# Side-chain swaps in a minibinder against a nucleotidyltransferase domain-containing protein

Target sequence: MSASKASTADLYAPPDDVAVNQAIEEYARAVREVYGPRVKGVYLFGSRARGDHTPASDADIAVVLDDGNWRNWTEIKRLTDIAYDLLVETGADVEAWPVRVSEWKDPACHQNPDLVRRMQRDQRPVGSQDG

Starting binder sequence: QNSYRLYKRAFALLRRRVKKSPGVSDAELSRLASEHVEKYLRKVRRKARALGDDDDDDDDDDD

The target is a nucleotidyltransferase domain-containing protein from Hyphomicrobiales, or possibly one domain of it. The 63-residue binder lays two helices across the site. Helix 1 covers target Tyr84, Asp85, Val88 and Glu89. Helix 2 runs from target Leu11 and Tyr12, past Leu87 and an acidic strand bearing Asp93 and Glu95, to a largely nonpolar patch around Trp73, Ile76 and Trp97. The binder ends in an acidic tail.

All structures and binding effects described here are computed predictions, not measurements. Each candidate is built on, and compared with, the incumbent, meaning the best design so far.

## The helix ends and the acidic tail

The first candidate swaps binder leucine 6 to isoleucine and leucine 51 to arginine. Leu6 rests on target Tyr84, and Leu51 on target Asn72, Ile76, Trp97 and Pro98. With these swaps, binding is expected to decrease sharply relative to the incumbent. No reliable bound arrangement emerges. A charge in the nonpolar patch is a plausible cause, although the swap at position 6 may contribute.

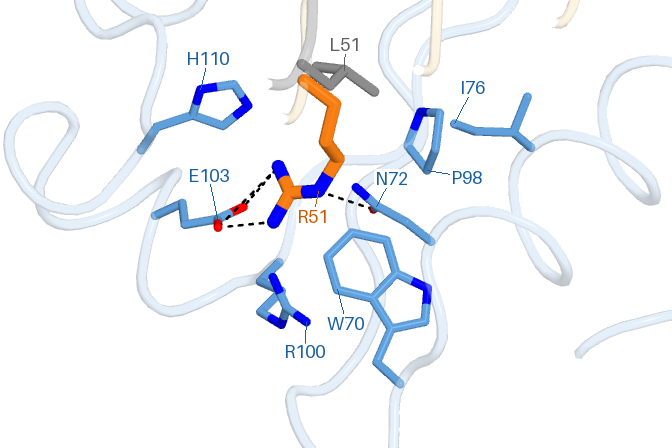
Binder leucine 51 to arginine is shown with target Asn72, Ile76 and Pro98, with the old side chain gray, the new one orange and target residues blue. The close-ups each come from a single predicted structure, whose polar contacts are dashed; the description keeps to bonds found in a majority of the models.

The next candidate changes binder leucine 6 to phenylalanine, leucine 14 to isoleucine, glutamate 28 to arginine and leucine 32 to arginine. Between them, the leucines cover target Tyr84, Val88, Leu11 and Tyr12, while Glu28 grazes target Thr8. The predicted affinity trails that of the incumbent by far. The binder cannot be placed with confidence, perhaps because several nonpolar contacts are disturbed at once.

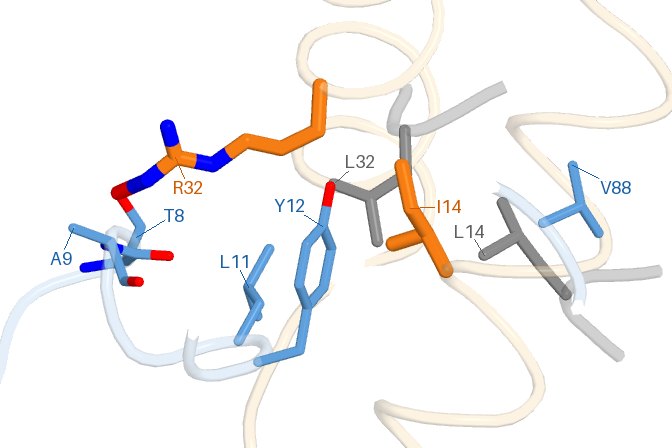
Binder leucine 32 to arginine and leucine 14 to isoleucine are shown with target Leu11, Tyr12 and Val88.

Binder lysine 47 to methionine is paired with aspartate 53 to glutamate. Lys47 lies across target Ile76 and Trp97, forms a salt bridge with Glu95, and hydrogen-bonds to Thr80 and the Ala96 backbone. Asp53 only brushes target Asn72 and Trp73. Given these swaps, the binder is predicted to bind better, and this candidate becomes the incumbent. Met47 gives up the polar bonds but lies against target Ile76, Glu95 and Trp97, while Glu53 gains a salt bridge to target Arg71 and a hydrogen bond to the Asn72 backbone. Methionine may avoid the cost of partly burying a charge, and glutamate reaches one carbon farther than aspartate; either could explain the gain.

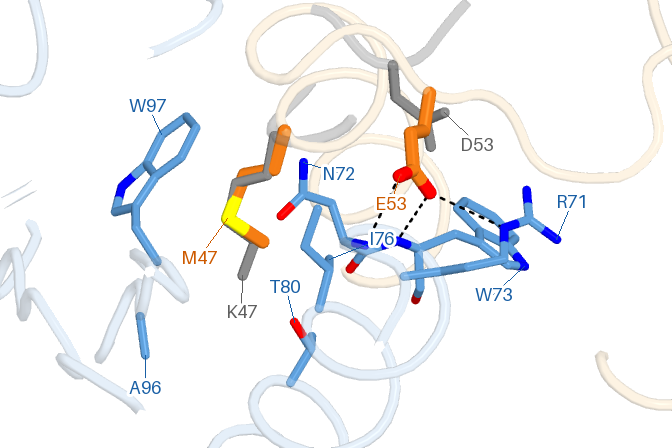
Binder lysine 47 to methionine and aspartate 53 to glutamate are shown with target Arg71, Asn72, Ile76 and Trp97.

In the binder's tail, aspartate 55 to proline accompanies aspartate 56 to glutamate. Asp55 touches target Trp73, whereas Asp56 has no consistent partner. When both are applied, predicted binding should persist about unchanged, and the incumbent stays. Both new residues touch target Trp73, and Glu56 pairs with target Arg71 as binder Glu53 lets go. The salt bridge appears simply to change hands.

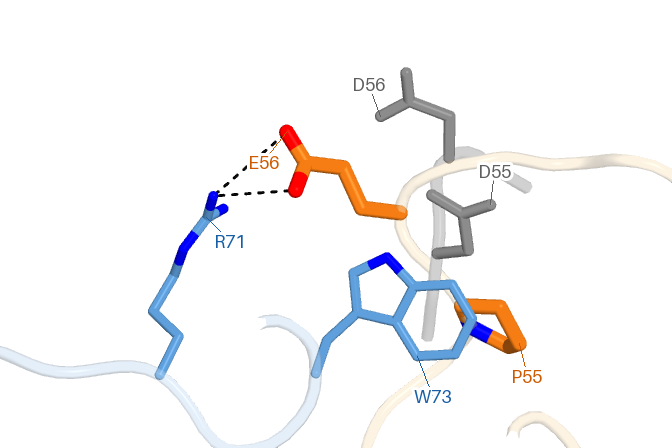
Binder aspartate 55 to proline and aspartate 56 to glutamate are shown with target Arg71 and Trp73.

## The contact faces of the two helices

Another candidate combines binder lysine 39 to alanine, lysine 43 to arginine, valine 44 to threonine and aspartate 55 to proline. Both lysines pair with target Asp93, with Lys39 also touching target Leu87 and Lys43 bonding to the target's Val94 backbone. Val44 sits on target Trp73, Ile76 and Thr80, and Asp55 on the same tryptophan. The combination seems to diminish modelled affinity greatly. Arg43 pairs with target Asp58, Asp93 and Glu95, but Ala39 loses contact, the binder shifts, and binder Leu13 leaves target Asp85 and Glu89. Added salt bridges apparently cannot offset the altered fit.

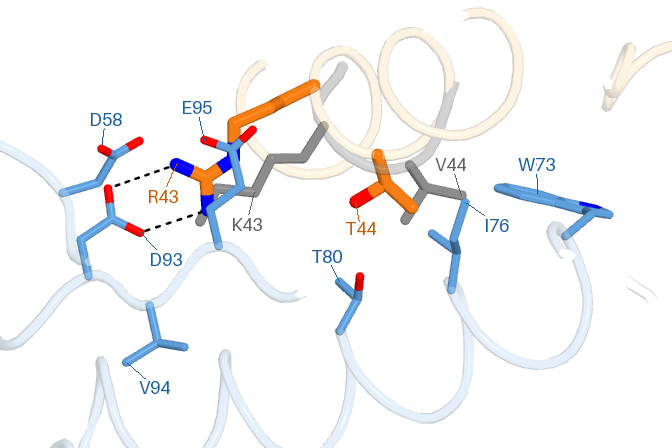
Binder lysine 43 to arginine and valine 44 to threonine are shown with target Asp58, Trp73, Thr80, Asp93 and Glu95.

Next come binder leucine 6 to isoleucine, leucine 13 to asparagine, lysine 20 to tyrosine and leucine 51 to glutamine. Leu6 meets target Tyr84, Leu13 spans target Asp85, Val88 and Glu89, Lys20 has no regular contact, and Leu51 occupies the nonpolar patch. In this variant, binding is expected to fall far below the incumbent's. No dependable complex is predicted. Replacing two interface leucines with polar amides probably sacrifices hydrophobic burial.

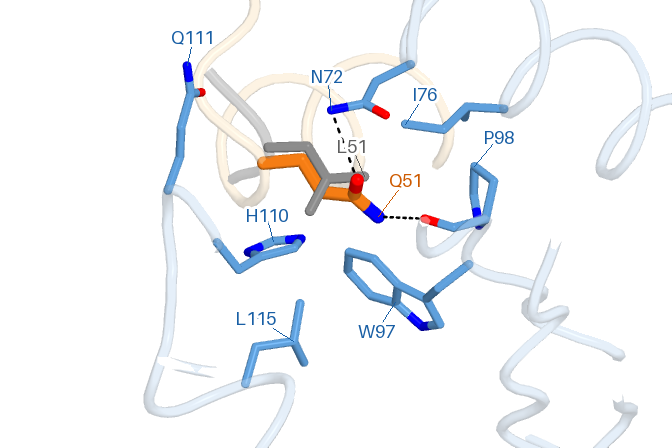
Binder leucine 51 to glutamine is shown with target Asn72, Ile76, Trp97 and Pro98.

On binder helix 1, alanine 10 to leucine joins arginine 17 to phenylalanine. Ala10 sits against target Tyr84, while Arg17 touches target Leu11 and Glu89 and hydrogen-bonds to the backbones of Asp10 and Val88. The computed affinity of this pair lags far behind the incumbent's. Leu10 still meets target Tyr84 and Phe17 lies on target Leu11 and Val88, but the arginine's hydrogen bonds vanish and the binder moves. Crowding at position 10, the lost bonds, or both may be responsible.

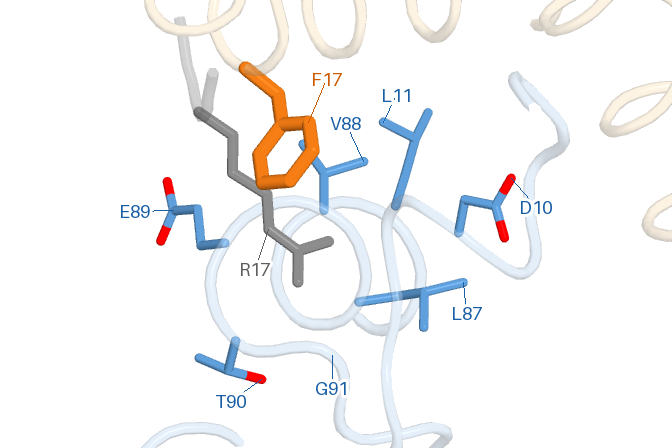
Binder arginine 17 to phenylalanine is shown with target Asp10, Leu11, Val88 and Glu89.

Binder leucine 51 to lysine is tried with glutamate 53 to glutamine. Leu51 covers the nonpolar patch, and Glu53 engages target Arg71 and Asn72. With these swaps, the binder is predicted to bind much worse. Its placement becomes uncertain. The starting design docks without the salt bridge to target Arg71, so the charge at position 51 is the stronger suspect.

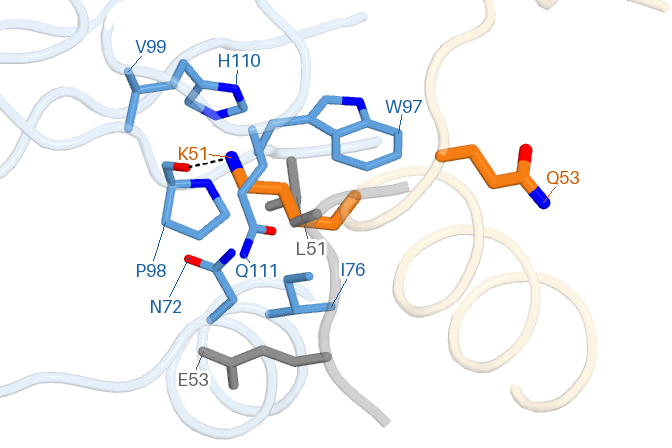
Binder leucine 51 to lysine and glutamate 53 to glutamine are shown with target Asn72, Ile76 and Trp97.

A further candidate swaps binder tyrosine 7 to isoleucine, leucine 14 to asparagine, lysine 39 to serine and leucine 51 to asparagine. Tyr7 skims target Tyr84, Leu14 touches target Val88, Lys39 meets target Leu87 and Asp93, and Leu51 lies on the nonpolar patch. When these are applied, the modelled interaction should weaken greatly. No trustworthy binding mode results, plausibly because small polar side chains replace packing residues along the interface.

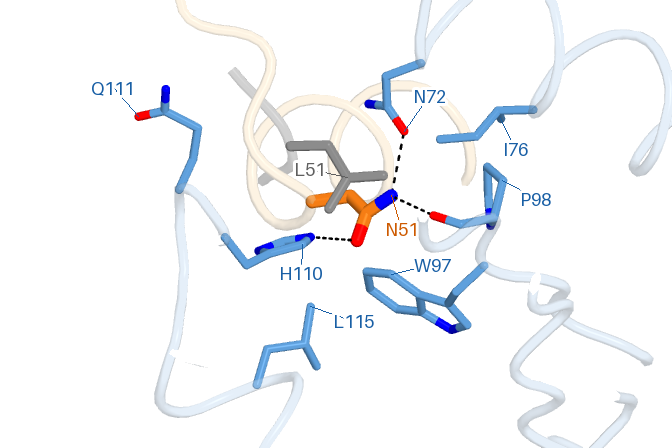
Binder leucine 51 to asparagine is shown with target Ile76, Trp97 and Pro98.

## Helix 2 and the acidic strand

Binder glutamate 28 to aspartate, leucine 32 to alanine, histidine 36 to alanine and valine 44 to threonine are made together. Glu28 hydrogen-bonds to target Tyr12, which Leu32 also touches. His36 covers target Tyr84, Leu87 and Val88, and Val44 covers target Trp73, Ile76 and Thr80. The swaps seem to leave predicted affinity roughly intact, and are not carried forward. The hydrogen bond goes, but the alanines still reach target Tyr12 and Tyr84, and Thr44 keeps the partners of the similarly shaped valine. Large side chains at 32 and 36 thus appear dispensable.

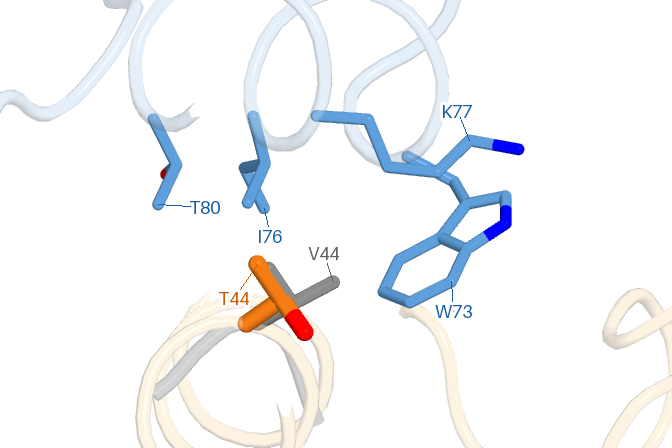
Binder valine 44 to threonine is shown with target Trp73, Ile76, Lys77 and Thr80.

The following candidate carries binder valine 18 to isoleucine, glutamate 28 to arginine, valine 37 to methionine and arginine 46 to methionine. In that order, the old residues touch target Leu11, hydrogen-bond to Tyr12, graze Tyr84 and pair with Glu95. Binding is expected to decrease relative to the incumbent. Ile18 loses contact, Arg28 meets target Ala6, Met37 stays marginal, and Met46 lies on target Trp97. Removing a positive charge beside the acidic strand may matter, although binder Lys43 takes up a salt bridge to target Glu95.

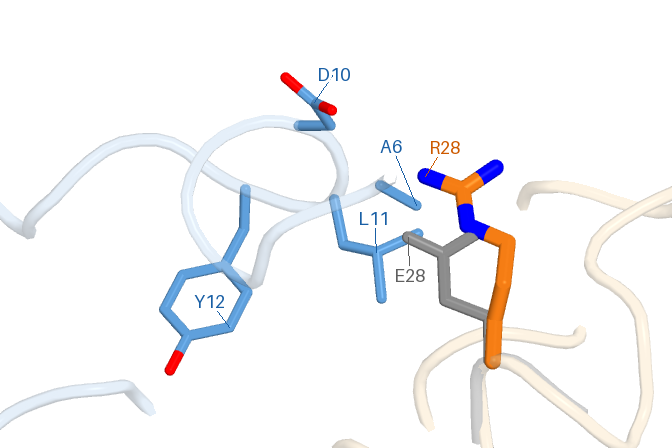
Binder glutamate 28 to arginine is shown with target Ala6, Leu11 and Tyr12.

Binder histidine 36 to leucine, lysine 39 to proline, valine 44 to arginine and glutamate 53 to tyrosine form another set. His36 and Lys39 share target Leu87, Val44 abuts the nonpolar patch, and Lys39 and Glu53 pair with target Asp93 and Arg71, respectively. The affinity predicted for this set falls far short of the incumbent's. Leu36 touches target Tyr12 and Tyr84, both salt bridges disappear, and Arg44 lies against target Lys77. A mid-helix proline, which breaks backbone hydrogen bonding, and neighbouring positive charges could each add to the loss.

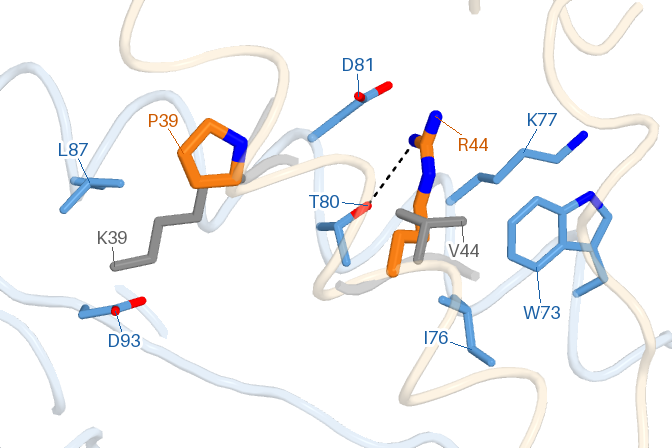
Binder valine 44 to arginine and lysine 39 to proline are shown with target Trp73, Lys77, Leu87 and Asp93.

## The nonpolar patch and the interface rim

Binder arginine 16 to isoleucine is combined with glutamate 53 to leucine. The old residues form salt bridges with target Glu89 and Arg71, respectively. Given both swaps, the binder is predicted to bind worse. Ile16 finds no lasting partner, while Leu53 rests on target Asn72 and Trp73. That packing apparently does not repay the lost charge pairs.

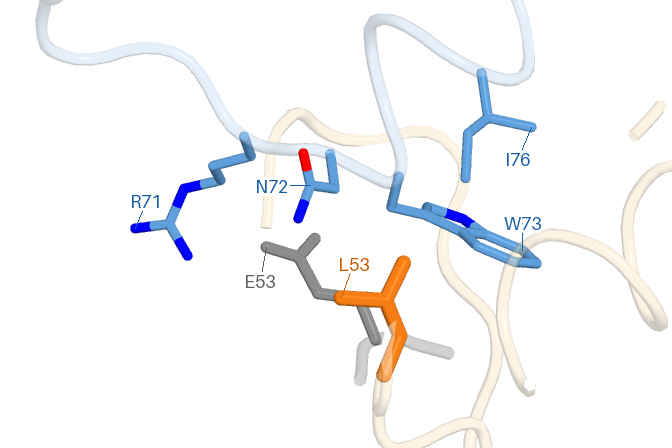
Binder glutamate 53 to leucine is shown with target Arg71, Asn72 and Trp73.

Binder arginine 46 to glutamine accompanies methionine 47 to arginine. Arg46 pairs with target Glu95, and Met47 lies over target Ile76, Glu95 and Trp97. When these are applied, computed binding should weaken markedly. Gln46 disengages, Arg47 recovers the original lysine's hydrogen bonds to target Thr80 and Ala96, and helix 1 contacts rearrange. The result fits a preference for an uncharged residue at 47, but the lost salt bridge at 46 could also account for it.

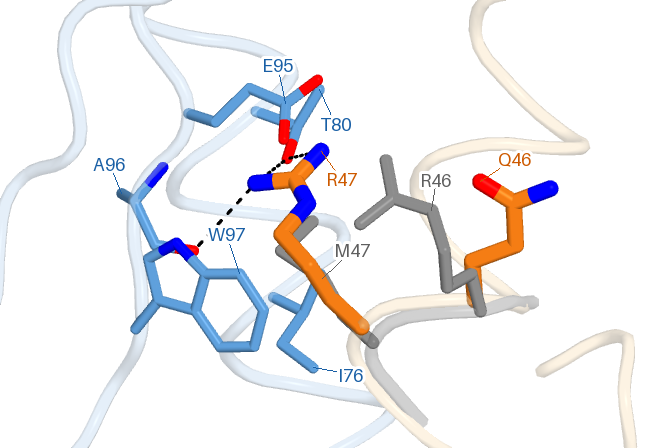
Binder methionine 47 to arginine and arginine 46 to glutamine are shown with target Thr80, Glu95, Ala96 and Trp97.

Another candidate swaps binder arginine 9 to asparagine, alanine 48 to leucine, leucine 51 to asparagine and aspartate 55 to tyrosine. Arg9 touches target Tyr84 and pairs with Asp85, binder Ala48 and Asp55 meet target Trp73, and Leu51 covers the adjoining patch. These swaps seem to cut predicted affinity severely. The bound position is unresolved, as with every other polar replacement of Leu51, though the accompanying swaps may contribute.

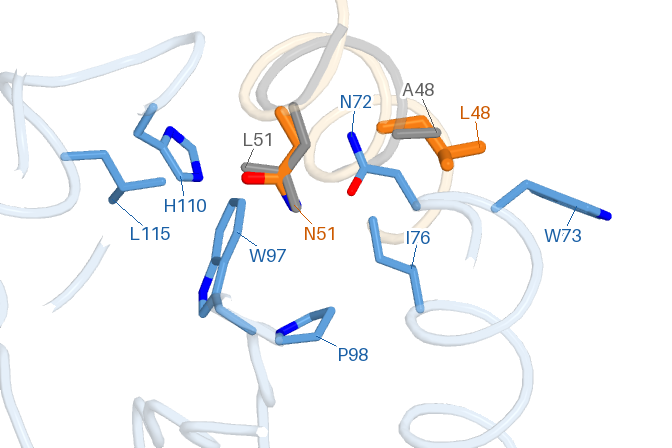
Binder leucine 51 to asparagine and alanine 48 to leucine are shown with target Trp73, Ile76 and Trp97.

Binder valine 18 to threonine, glycine 23 to leucine, glutamate 28 to aspartate and lysine 39 to phenylalanine are tried together. Val18 touches target Leu11, Gly23 has no stable contact, Glu28 bonds to target Tyr12, and Lys39 touches target Leu87 while pairing with Asp93. In this variant, binding is expected to increase, and it replaces the incumbent. Thr18 keeps its contact, Leu23 grazes target Ala6, Asp28 disengages, and Phe39 lies on target Leu87 and Asp93. The ring may bury enough surface to outweigh the lost salt bridge, but no candidate isolates its effect.

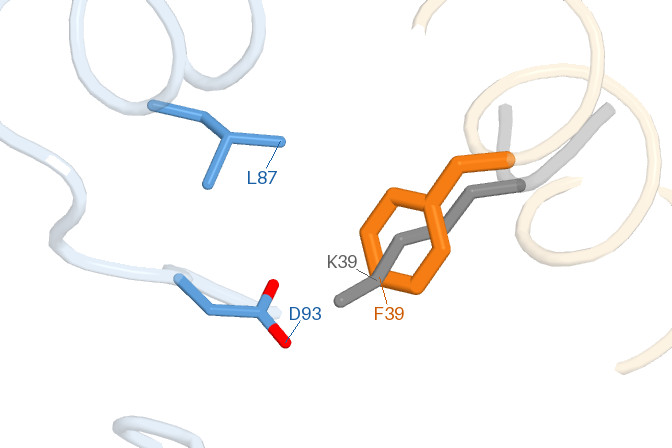
Binder lysine 39 to phenylalanine is shown with target Leu87 and Asp93.

## The whole interface

The best design overall has this sequence: QNSYRLYKRAFALLRRRTKKSPLVSDADLSRLASEHVEFYLRKVRRMARALGEDDDDDDDDDD

It carries Thr18, Leu23, Asp28, Phe39, Met47 and Glu53. It is predicted to bind better than the starting design, and its interface is modelled with confidence.

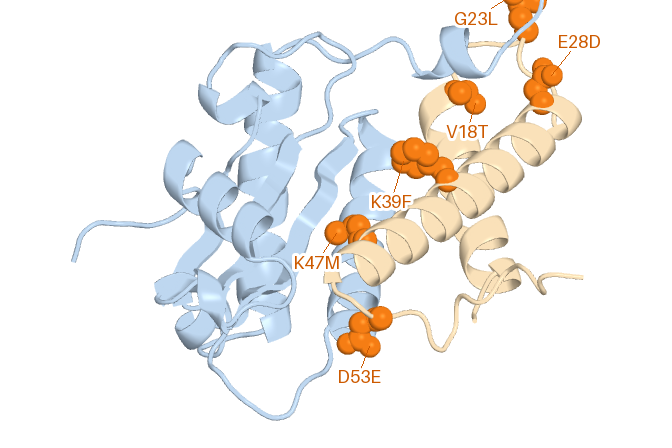
The final complex is shown with the target pale blue, the binder pale orange and side chains that differ from the start as orange spheres.

The predictions favor a hydrophobic end to binder helix 2, with Leu51 and Met47 over target Ile76 and Trp97, and valine or threonine at binder position 44. On helix 1, they favor retaining Leu6, a small Ala10, Leu13 and Leu14 against target Tyr84 and Val88, with binder Arg17 bonding to the target backbone. Binder Phe39 suits the surface at target Leu87, and binder Tyr40, never swapped, hydrogen-bonds to target Asp81. Because every candidate combines swaps, these assignments are inferences.

Around that core, the predictions favor complementary charges: binder Arg9, Lys43, Arg46 and Glu53 opposite target Asp85, Asp93, Glu95 and Arg71, respectively. Binder positions 32 and 36 appear to accept alanine, and tail positions 55 and 56 allow some variation. The clearest thing to avoid is a polar or charged residue at 51. Less certainly, the predictions also disfavor positive charge at 44 or 47, proline within helix 2, added bulk at 10, and giving up several salt bridges at once.